# Design review: a nanobody against a colicin E3-like ribonuclease domain

## The starting design and its site

The starting design is a 117-residue nanobody modelled against a colicin E3-like ribonuclease domain-containing protein from Clostridia. Every structure and binding outcome here comes from computation, not measurement.

Target sequence: MRLKIRRNKHLIPYSPPSFLEDCFILSKRIEGKKTWKSRDGKRLYQWDSQHGDVEIYSAKNGVHLGSADKITGRTIKPAVKGRKLSDV

Starting nanobody: QVQLQESGGGLVEAGGSLRLSCLGSGLTVSNANMGWFRQAPGKEREFVASISRRDGSTNYADSVKGRFTISRDNAKNTVYLQMSSLKPEDTAVYYCAGSVRYRAEVWGQGTQVTVSS

Folding the sequences together gives this model.
């Protein structure tokens, strides 16, 4: 009997196409992750390799605002209470 | 290698106008998302305006809508910020930033704008 191959978590790499292609790419990493900034400067984005979508944070204070669809940028998940980027 | 150089800052009276320029070197401005940001003394840097690499669409901070216009001249490889109806709260160092597809943003060194009452 063959044992099931043990894996770490399933990770979904970022790949275009994406609304992120119309965003700024920050020169610094925030919490070790590549970070985009919206063209209006109000949002920060990071790729969520667990779910294959884009985490949305306030550029002002780092508070989580939900998750966006990779292609369209529309919010598809609500904010998670207490989730925040530090050092924004 | 890649540089952005701002110019056109200075002292201007409230209600006046000023045009800032951002010259690209080693970067083609039409191939980058380009933006203007500003930082007033004792404040965080804030977004002012952007122009999209894809279709030239623009975005503005609410505080400058109707008063500022971002544009670009591809032949001169230059992005502009036309500022009008200037107010003392527009006083800041203005920075140009550009982000080509897949590359981290590049910043200029800034140009001071001072609006006197």
């Amino acid at each position: 009997m063959r044992l099931k191959i043990r894996r770490n978590k399933h990770l979904i790499p970022y790949s275009p196409p994406s609304f992120l292609e119309d965003c700024f790419i920050l020169s610094k990493r925030i919490e070790g992750k590549k970070t985009w900034k919206s063209r209006d400067g109000k949002r920060l984005y990071q790729w969520d390799s667990q779910h294959g979508d884009v985490e949305i944070y306030s550029a002002k204070n780092g508070v989580h605002l939900g998750s966006a669809d990779k292609i369209t940028g529309r919010t598809i998940k609500p904010a998670v209470k207490g989730r925040k980027l530090s050092d924004v | 290698q890649v540089q952005l150089q701002e110019s056109g800052g200075g002292l201007v009276e409230a209600g006046g106008s000023l045009r800032l320029s951002c010259l690209g070197s080693g970067l083609t401005v039409s191939n980058a998302n380009m933006g203007w940001f500003r930082q007033a003394p004792g404040k965080e840097r804030e977004f002012v305006a952007s122009i999209s690499r894809r279709d030239g669409s623009t975005n503005y901070a609410d505080s400058v809508k109707g008063r500022f216009t971002i544009s670009r001249d591809n032949a001169k490889n230059t992005v502009y910020l036309q500022m009008s109806s200037l107010k003392p709260e527009d006083t800041a160092v203005y920075y140009c930033a550009g982000s080509v597809r897949y590359r981290a943003e590049v910043w200029g060194q800034g140009t001071q704008v001072t609006v006197s009452s």

Numbering is sequential along each chain and follows no antibody scheme.

The nanobody covers target residues Glu21 to Ser27 and a loop from Arg39 to Lys42. Binder Asn33, Phe37, Ser50 and Ser99 gather around target Phe24, while binder Phe47, Ser50, Ser52 and Ser57 meet target Arg39. Salt bridges join binder Arg54, Arg101 and Asp62 to target Asp22, Glu21 and Lys42, respectively. In CDR3, Glu105 pairs its backbone with that of target Ile25.

## CDR2 and CDR3 across the site

The first mutant combines Ser57 to Glu with Gly98 to Val, a probable impairment of binding relative to the start. Ser57 hydrogen-bonds to target Arg39, and Gly98 only grazes target Phe24. Both substitutions add bulk, which may crowd the interface, but the mutant cannot be placed reliably and their effects cannot be separated.

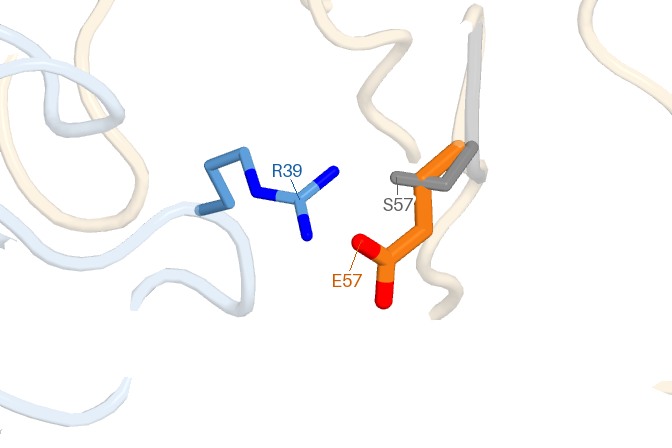
Ser57 to Glu overlaid on the earlier pose beside target Arg39, with the old side chain gray, the new one orange and the target blue. Only one of the repeated predictions is pictured each time, with dashes for its possible hydrogen bonds; the text counts only contacts that most of the models share.

For Ser99 to Asn with Ala104 to Pro, the computed result is weaker binding. Ser99 lies against target Phe24 and hydrogen-bonds to the Ile25 backbone, while Ala104 rests on target Ser27. The new contacts are uncertain. The longer asparagine may not fit where the hydroxyl does, or proline may bend CDR3 unfavorably. The starting design remains the current lead.

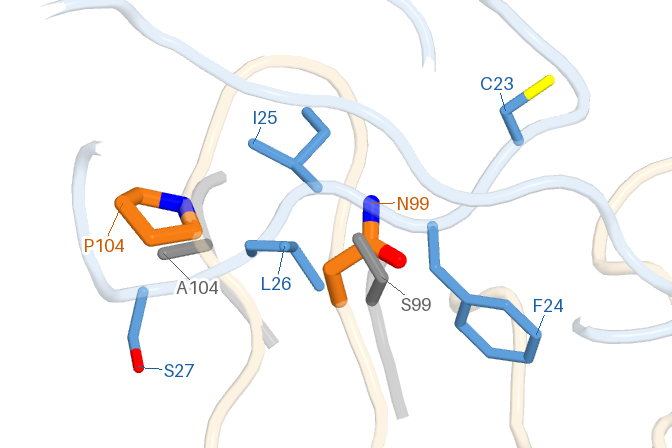
Ser99 to Asn and Ala104 to Pro, with target residues Cys23 through Ser27.

With Arg53 to Trp and Tyr102 to Asn, predicted binding improves, and this mutant becomes the current lead. Trp53 keeps arginine's hydrogen bond to the target Glu21 backbone and adds packing against that residue. Tyr102 rests on target Pro16 and hydrogen-bonds to Glu21, whereas Asn102 only brushes the target.

Elsewhere, binder Arg54 gains a salt bridge to Glu21 and binder Arg101 settles against it, while the bridge from binder Asp62 to target Lys42 disappears. Closer engagement of Glu21 plausibly outweighs the losses, though neither substitution can take the credit alone.

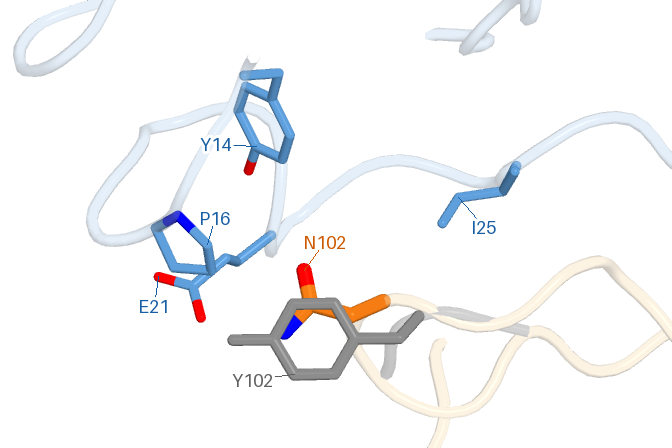
Tyr102 to Asn, with target Tyr14, Pro16, Glu21 and Ile25.

Next is Arg54 to Lys with Ser99 to Gly; relative to the current lead, modelled binding deteriorates. Arg54 bridges target Glu21 and Asp22, a span that may suit its broad guanidinium better than lysine's amine. Glycine removes the hydroxyl that reaches the target Ile25 backbone. Either loss could matter, and there is no dependable model of the complex to distinguish them.

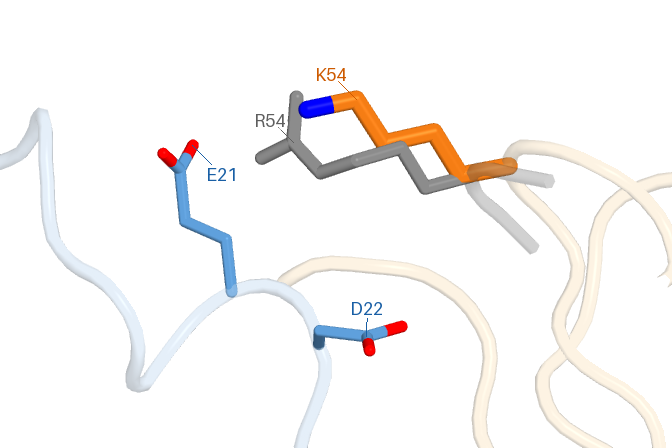
Arg54 to Lys, with target Glu21 and Asp22.

Asn59 to Ala with Ser99 to Leu is expected to weaken the complex greatly. Alanine trims a side chain that lies along target Arg39 and Asp40. Leucine puts a branched hydrocarbon where serine bonds to the target backbone. The mutant's placement is unresolved, so lost packing and crowding near target Phe24 are only possible explanations.

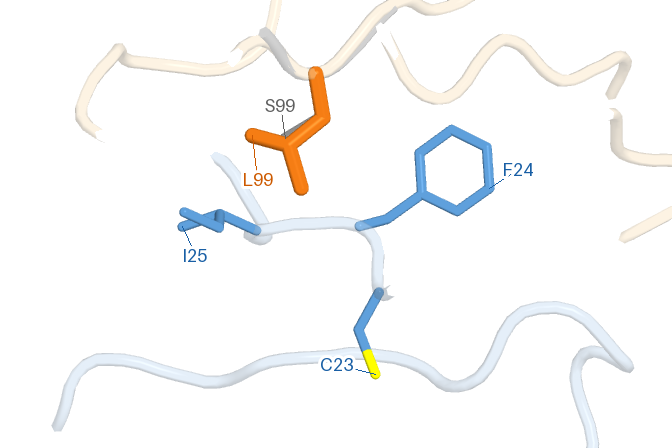
Ser99 to Leu superimposed on the earlier pose, with target Cys23, Phe24 and Ile25.

## Target Glu21 and Arg39

Arg101 to Pro, on its own, is a probable large improvement in binding, and it joins the current lead. Proline gives up the salt bridge to target Glu21 but still sits against that residue. Binder Asn102 now hydrogen-bonds to Glu21, while binder Arg54 loses its packing against target Asp22. Because proline restricts the backbone, it may hold CDR3 in a shape that presents Asn102 well, a benefit apparently worth more than the charge pair.

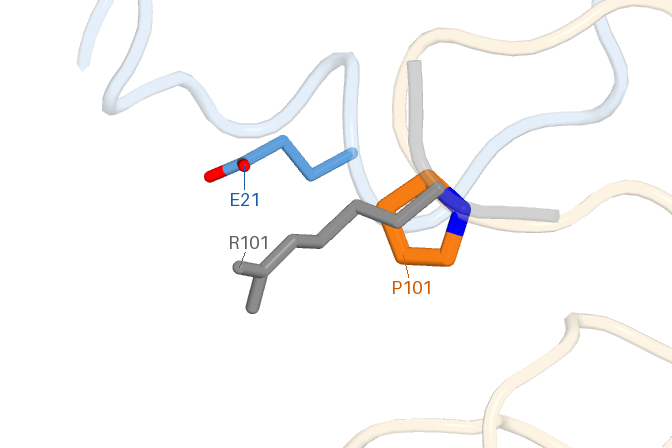
Arg101 to Pro, with target Glu21.

For Ser57 to Glu alone, the computation gives much weaker binding. Glutamate retains the backbone hydrogen bond to target Arg39 and replaces serine's side-chain hydrogen bond with a salt bridge. That exchange looks favorable, so the contacts do not explain the result. The long, flexible side chain may be costly to accommodate here.

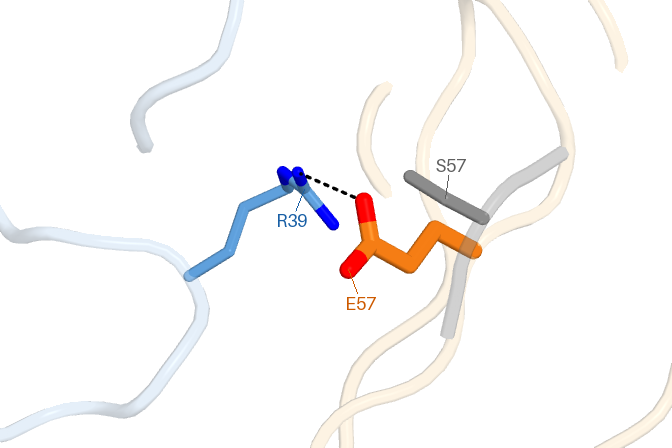
Ser57 to Glu, with target Arg39.

## Around target Phe24

With Ser50 to Gly and Pro101 to Asn, predicted binding weakens sharply. Ser50 touches target Phe24 and Arg39 and hydrogen-bonds to the Arg39 backbone, linking the two stretches of the site. Glycine has no side chain for that role, and asparagine releases proline's constraint beside target Glu21. Both changes may contribute, but no trustworthy binding arrangement emerges.

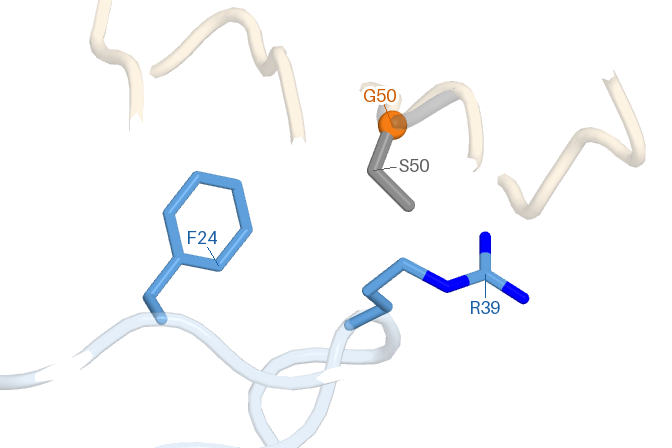
Ser50 to Gly overlaid on the earlier pose, with target Phe24 and Arg39.

The next mutant carries only Ser99 to Arg; against the current lead, modelled binding deteriorates badly. Its contacts cannot be assigned with confidence, but the effect belongs to position 99. Together with the asparagine, glycine and leucine mutants, it suggests that the space beside target Phe24 needs a residue that is both small and able to hydrogen-bond to the Ile25 backbone.

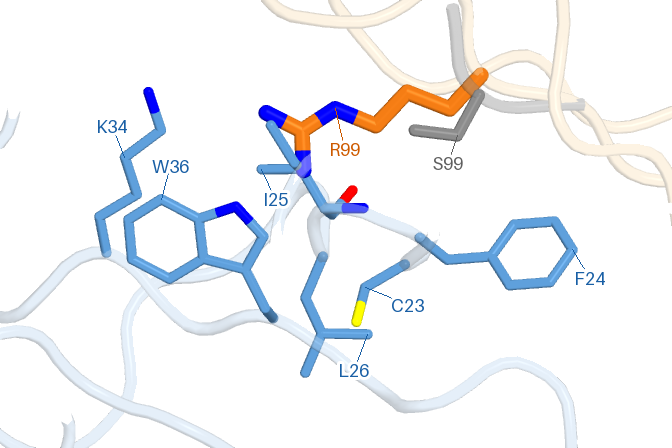
Ser99 to Arg set on the earlier pose, with target Cys23 through Leu26, Lys34 and Trp36.

Asn33 to Asp with Ser52 to His is expected to leave the complex far weaker. In the current lead, Asn33 of CDR1 hydrogen-bonds to the backbones of target Glu21 and Cys23 and nestles among Asp22, Phe24 and Arg39. Aspartate loses the amide donor and brings negative charge to an acidic patch, while histidine may be too large where Ser52 meets target Arg39. Without a reliable pose, both explanations remain inferences.

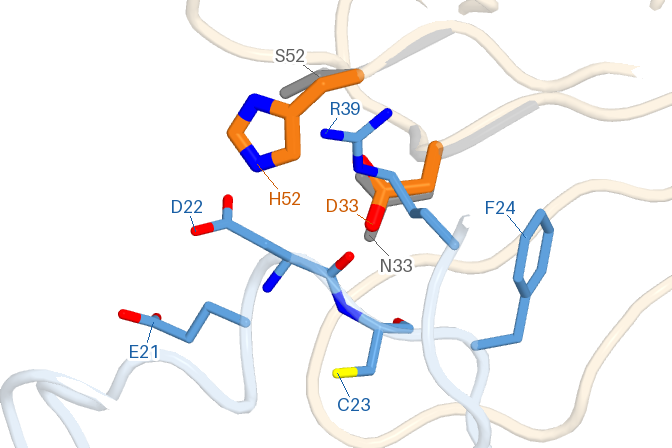
Asn33 to Asp and Ser52 to His overlaid on the earlier pose, with target Glu21 through Phe24 and Arg39.

## The acidic patch and its neighbors

Asn102 to Met is a probable severe impairment of binding. In the current lead, Asn102 hydrogen-bonds to target Tyr14 and Glu21 and also lies against Glu21. Methionine merely rests on Tyr14, and binder Pro101 loses its Glu21 packing too. A thioether is a poor stand-in for an amide, so the lost hydrogen bonds are a likely cause.

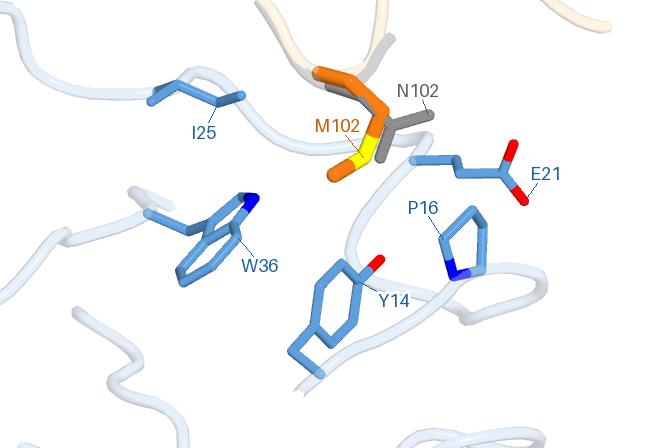
Asn102 to Met, with target Tyr14, Pro16, Glu21, Ile25 and Trp36.

Computed binding for Trp53 to Arg with Ala104 to Pro is much weaker. Arginine keeps the bond to the target Glu21 backbone but lacks the one Trp53 now makes to Asp22. Position 104 only skims the target as either residue. Binder Arg54 gains packing on target Asp22, but binder Asn33 loses its packing on target Arg39. Target Glu21 also loses its packing with Pro101 and its hydrogen bond with Asn102. The disturbance seems to spread across the loops, and either substitution could start it.

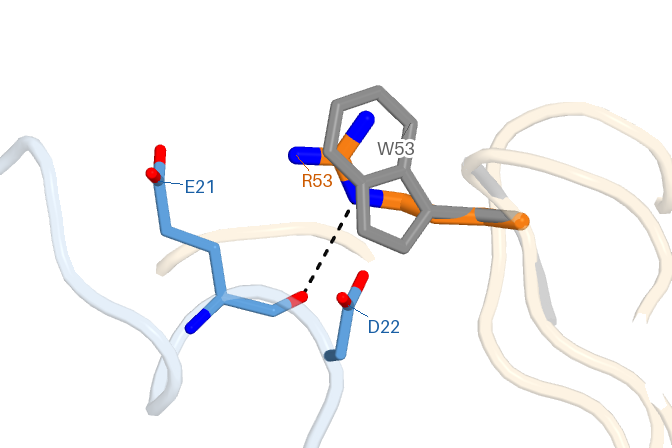
Trp53 to Arg, with target Glu21 and Asp22.

## CDR2 and the first half of CDR3

With Ser57 to Asp and Val100 to Pro, predicted binding improves, and both pass into the current lead. Asp57 keeps the backbone hydrogen bond to target Arg39 and trades serine's side-chain bond for a salt bridge. Glutamate also forms that bridge in the Ser57 to Glu mutant, so any advantage of aspartate presumably lies in its shorter reach. Position 100 has no persistent target contact before or after, but proline could help by stiffening CDR3. The credit cannot be divided.

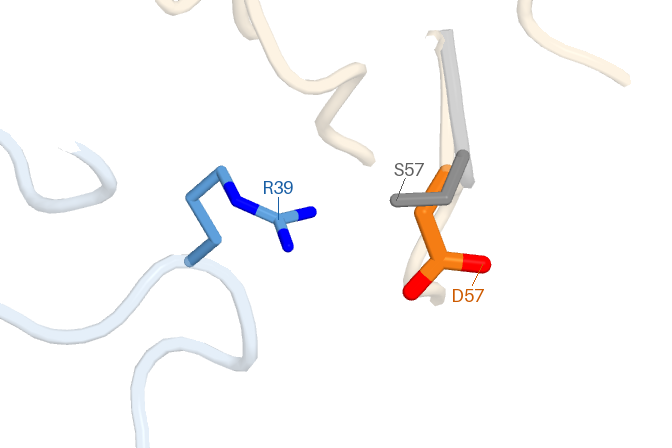
Ser57 to Asp, with target Arg39.

For Ser50 to Tyr, modelled binding falls far below that of the current lead. The mutant finds no convincing position on the target. Serine fits against target Phe24 and Arg39 while bonding to the Arg39 backbone, and an aromatic ring probably overfills that space. The earlier glycine mutant hints that smallness alone is insufficient, although it carries a second substitution.

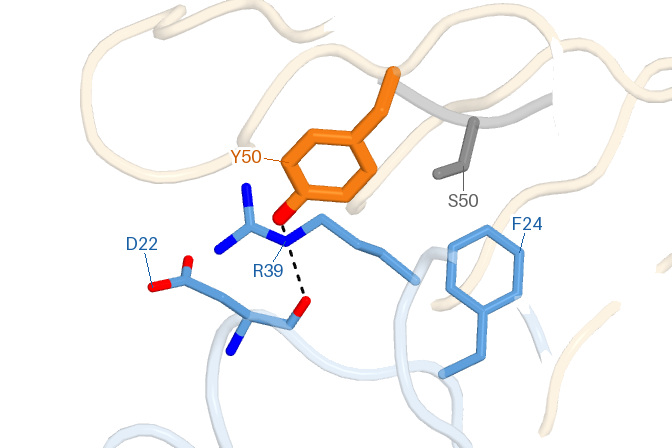
Ser50 to Tyr superimposed on the earlier pose, with target Asp22, Phe24 and Arg39.

Arg54 to Lys with Asp57 to Glu is expected to weaken the complex substantially. Both substitutions conserve charge, yet Lys54 loses the salt bridges to target Glu21 and Asp22, and Glu57 keeps only its backbone bond to target Arg39. Binder Ser52 gains a hydrogen bond to Asp22 as Trp53 loses its own, and binder Asn102 no longer rests on target Pro16. Length and shape appear to matter alongside charge.

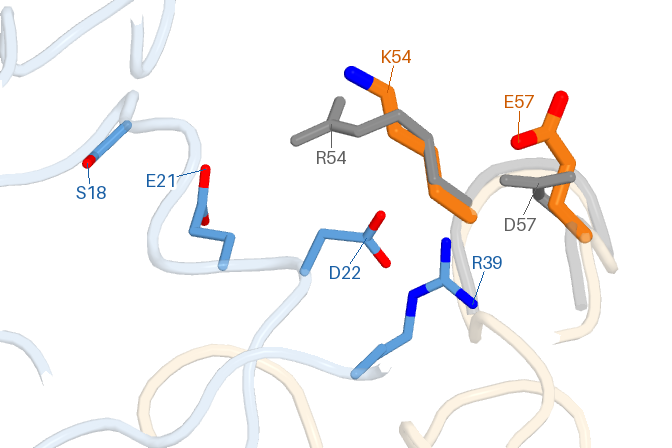
Arg54 to Lys and Asp57 to Glu, with target Ser18, Glu21, Asp22 and Arg39.

Ala97 to Ser is a probable impairment of binding and is not carried forward. Either residue makes only glancing contact with target Phe24, so the contacts offer no explanation. A hydroxyl may be less suitable than a methyl at the base of CDR3.

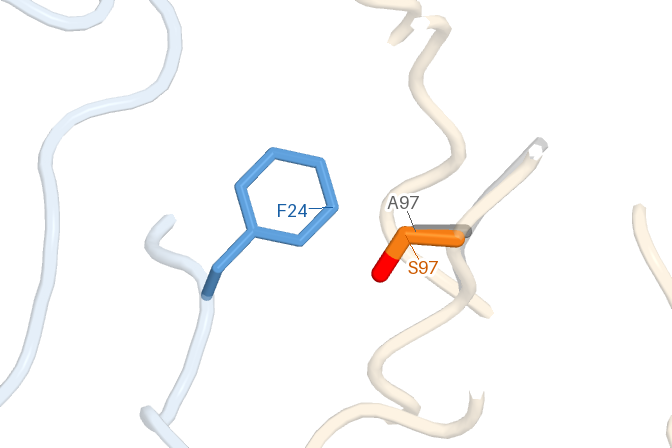
Ala97 to Ser, with target Phe24.

## The interface as a whole

The best design overall carries Arg53 to Trp, Ser57 to Asp, Val100 to Pro, Arg101 to Pro and Tyr102 to Asn. It is predicted to bind far better than the start, and its interface is modelled with confidence.

Final nanobody: QVQLQESGGGLVEAGGSLRLSCLGSGLTVSNANMGWFRQAPGKEREFVASISWRDGDTNYADSVKGRFTISRDNAKNTVYLQMSSLKPEDTAVYYCAGSPPNRAEVWGQGTQVTVSS

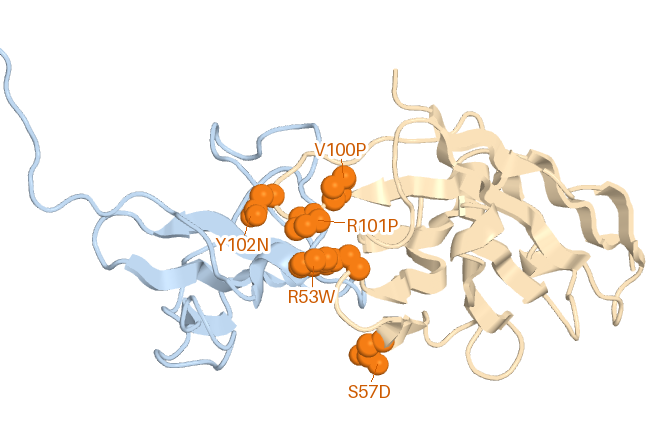
The whole final complex, with the target pale blue, the binder pale orange and side chains that differ from the start as orange spheres.

At target Glu21 and Asp22, the predictions favor hydrogen-bond donors and close packing over simply maximizing positive charge. Binder Asn33, Trp53 and Asn102 supply neutral polar groups, Arg54 bridges the two acids, and Pro101 sits against Glu21. Single substitutions support proline over arginine at 101 and asparagine over methionine at 102, while the evidence for the others comes from paired changes.

Around target Phe24 and Arg39, the predictions favor small hydroxyl side chains at binder positions 50 and 99, each bonded to the target backbone. They also favor a short acid at 57, tested together with Pro100. Binder Phe37 and Phe47 provide aromatic packing and Glu105 pairs with the target Ile25 backbone, though no mutant tests these three.

The predictions argue against bulk at 50 or 99, glutamate at 57, methionine at 102 and serine at 97. Lysine at 54 and proline at 104 are also suspect, although each appears only alongside another substitution.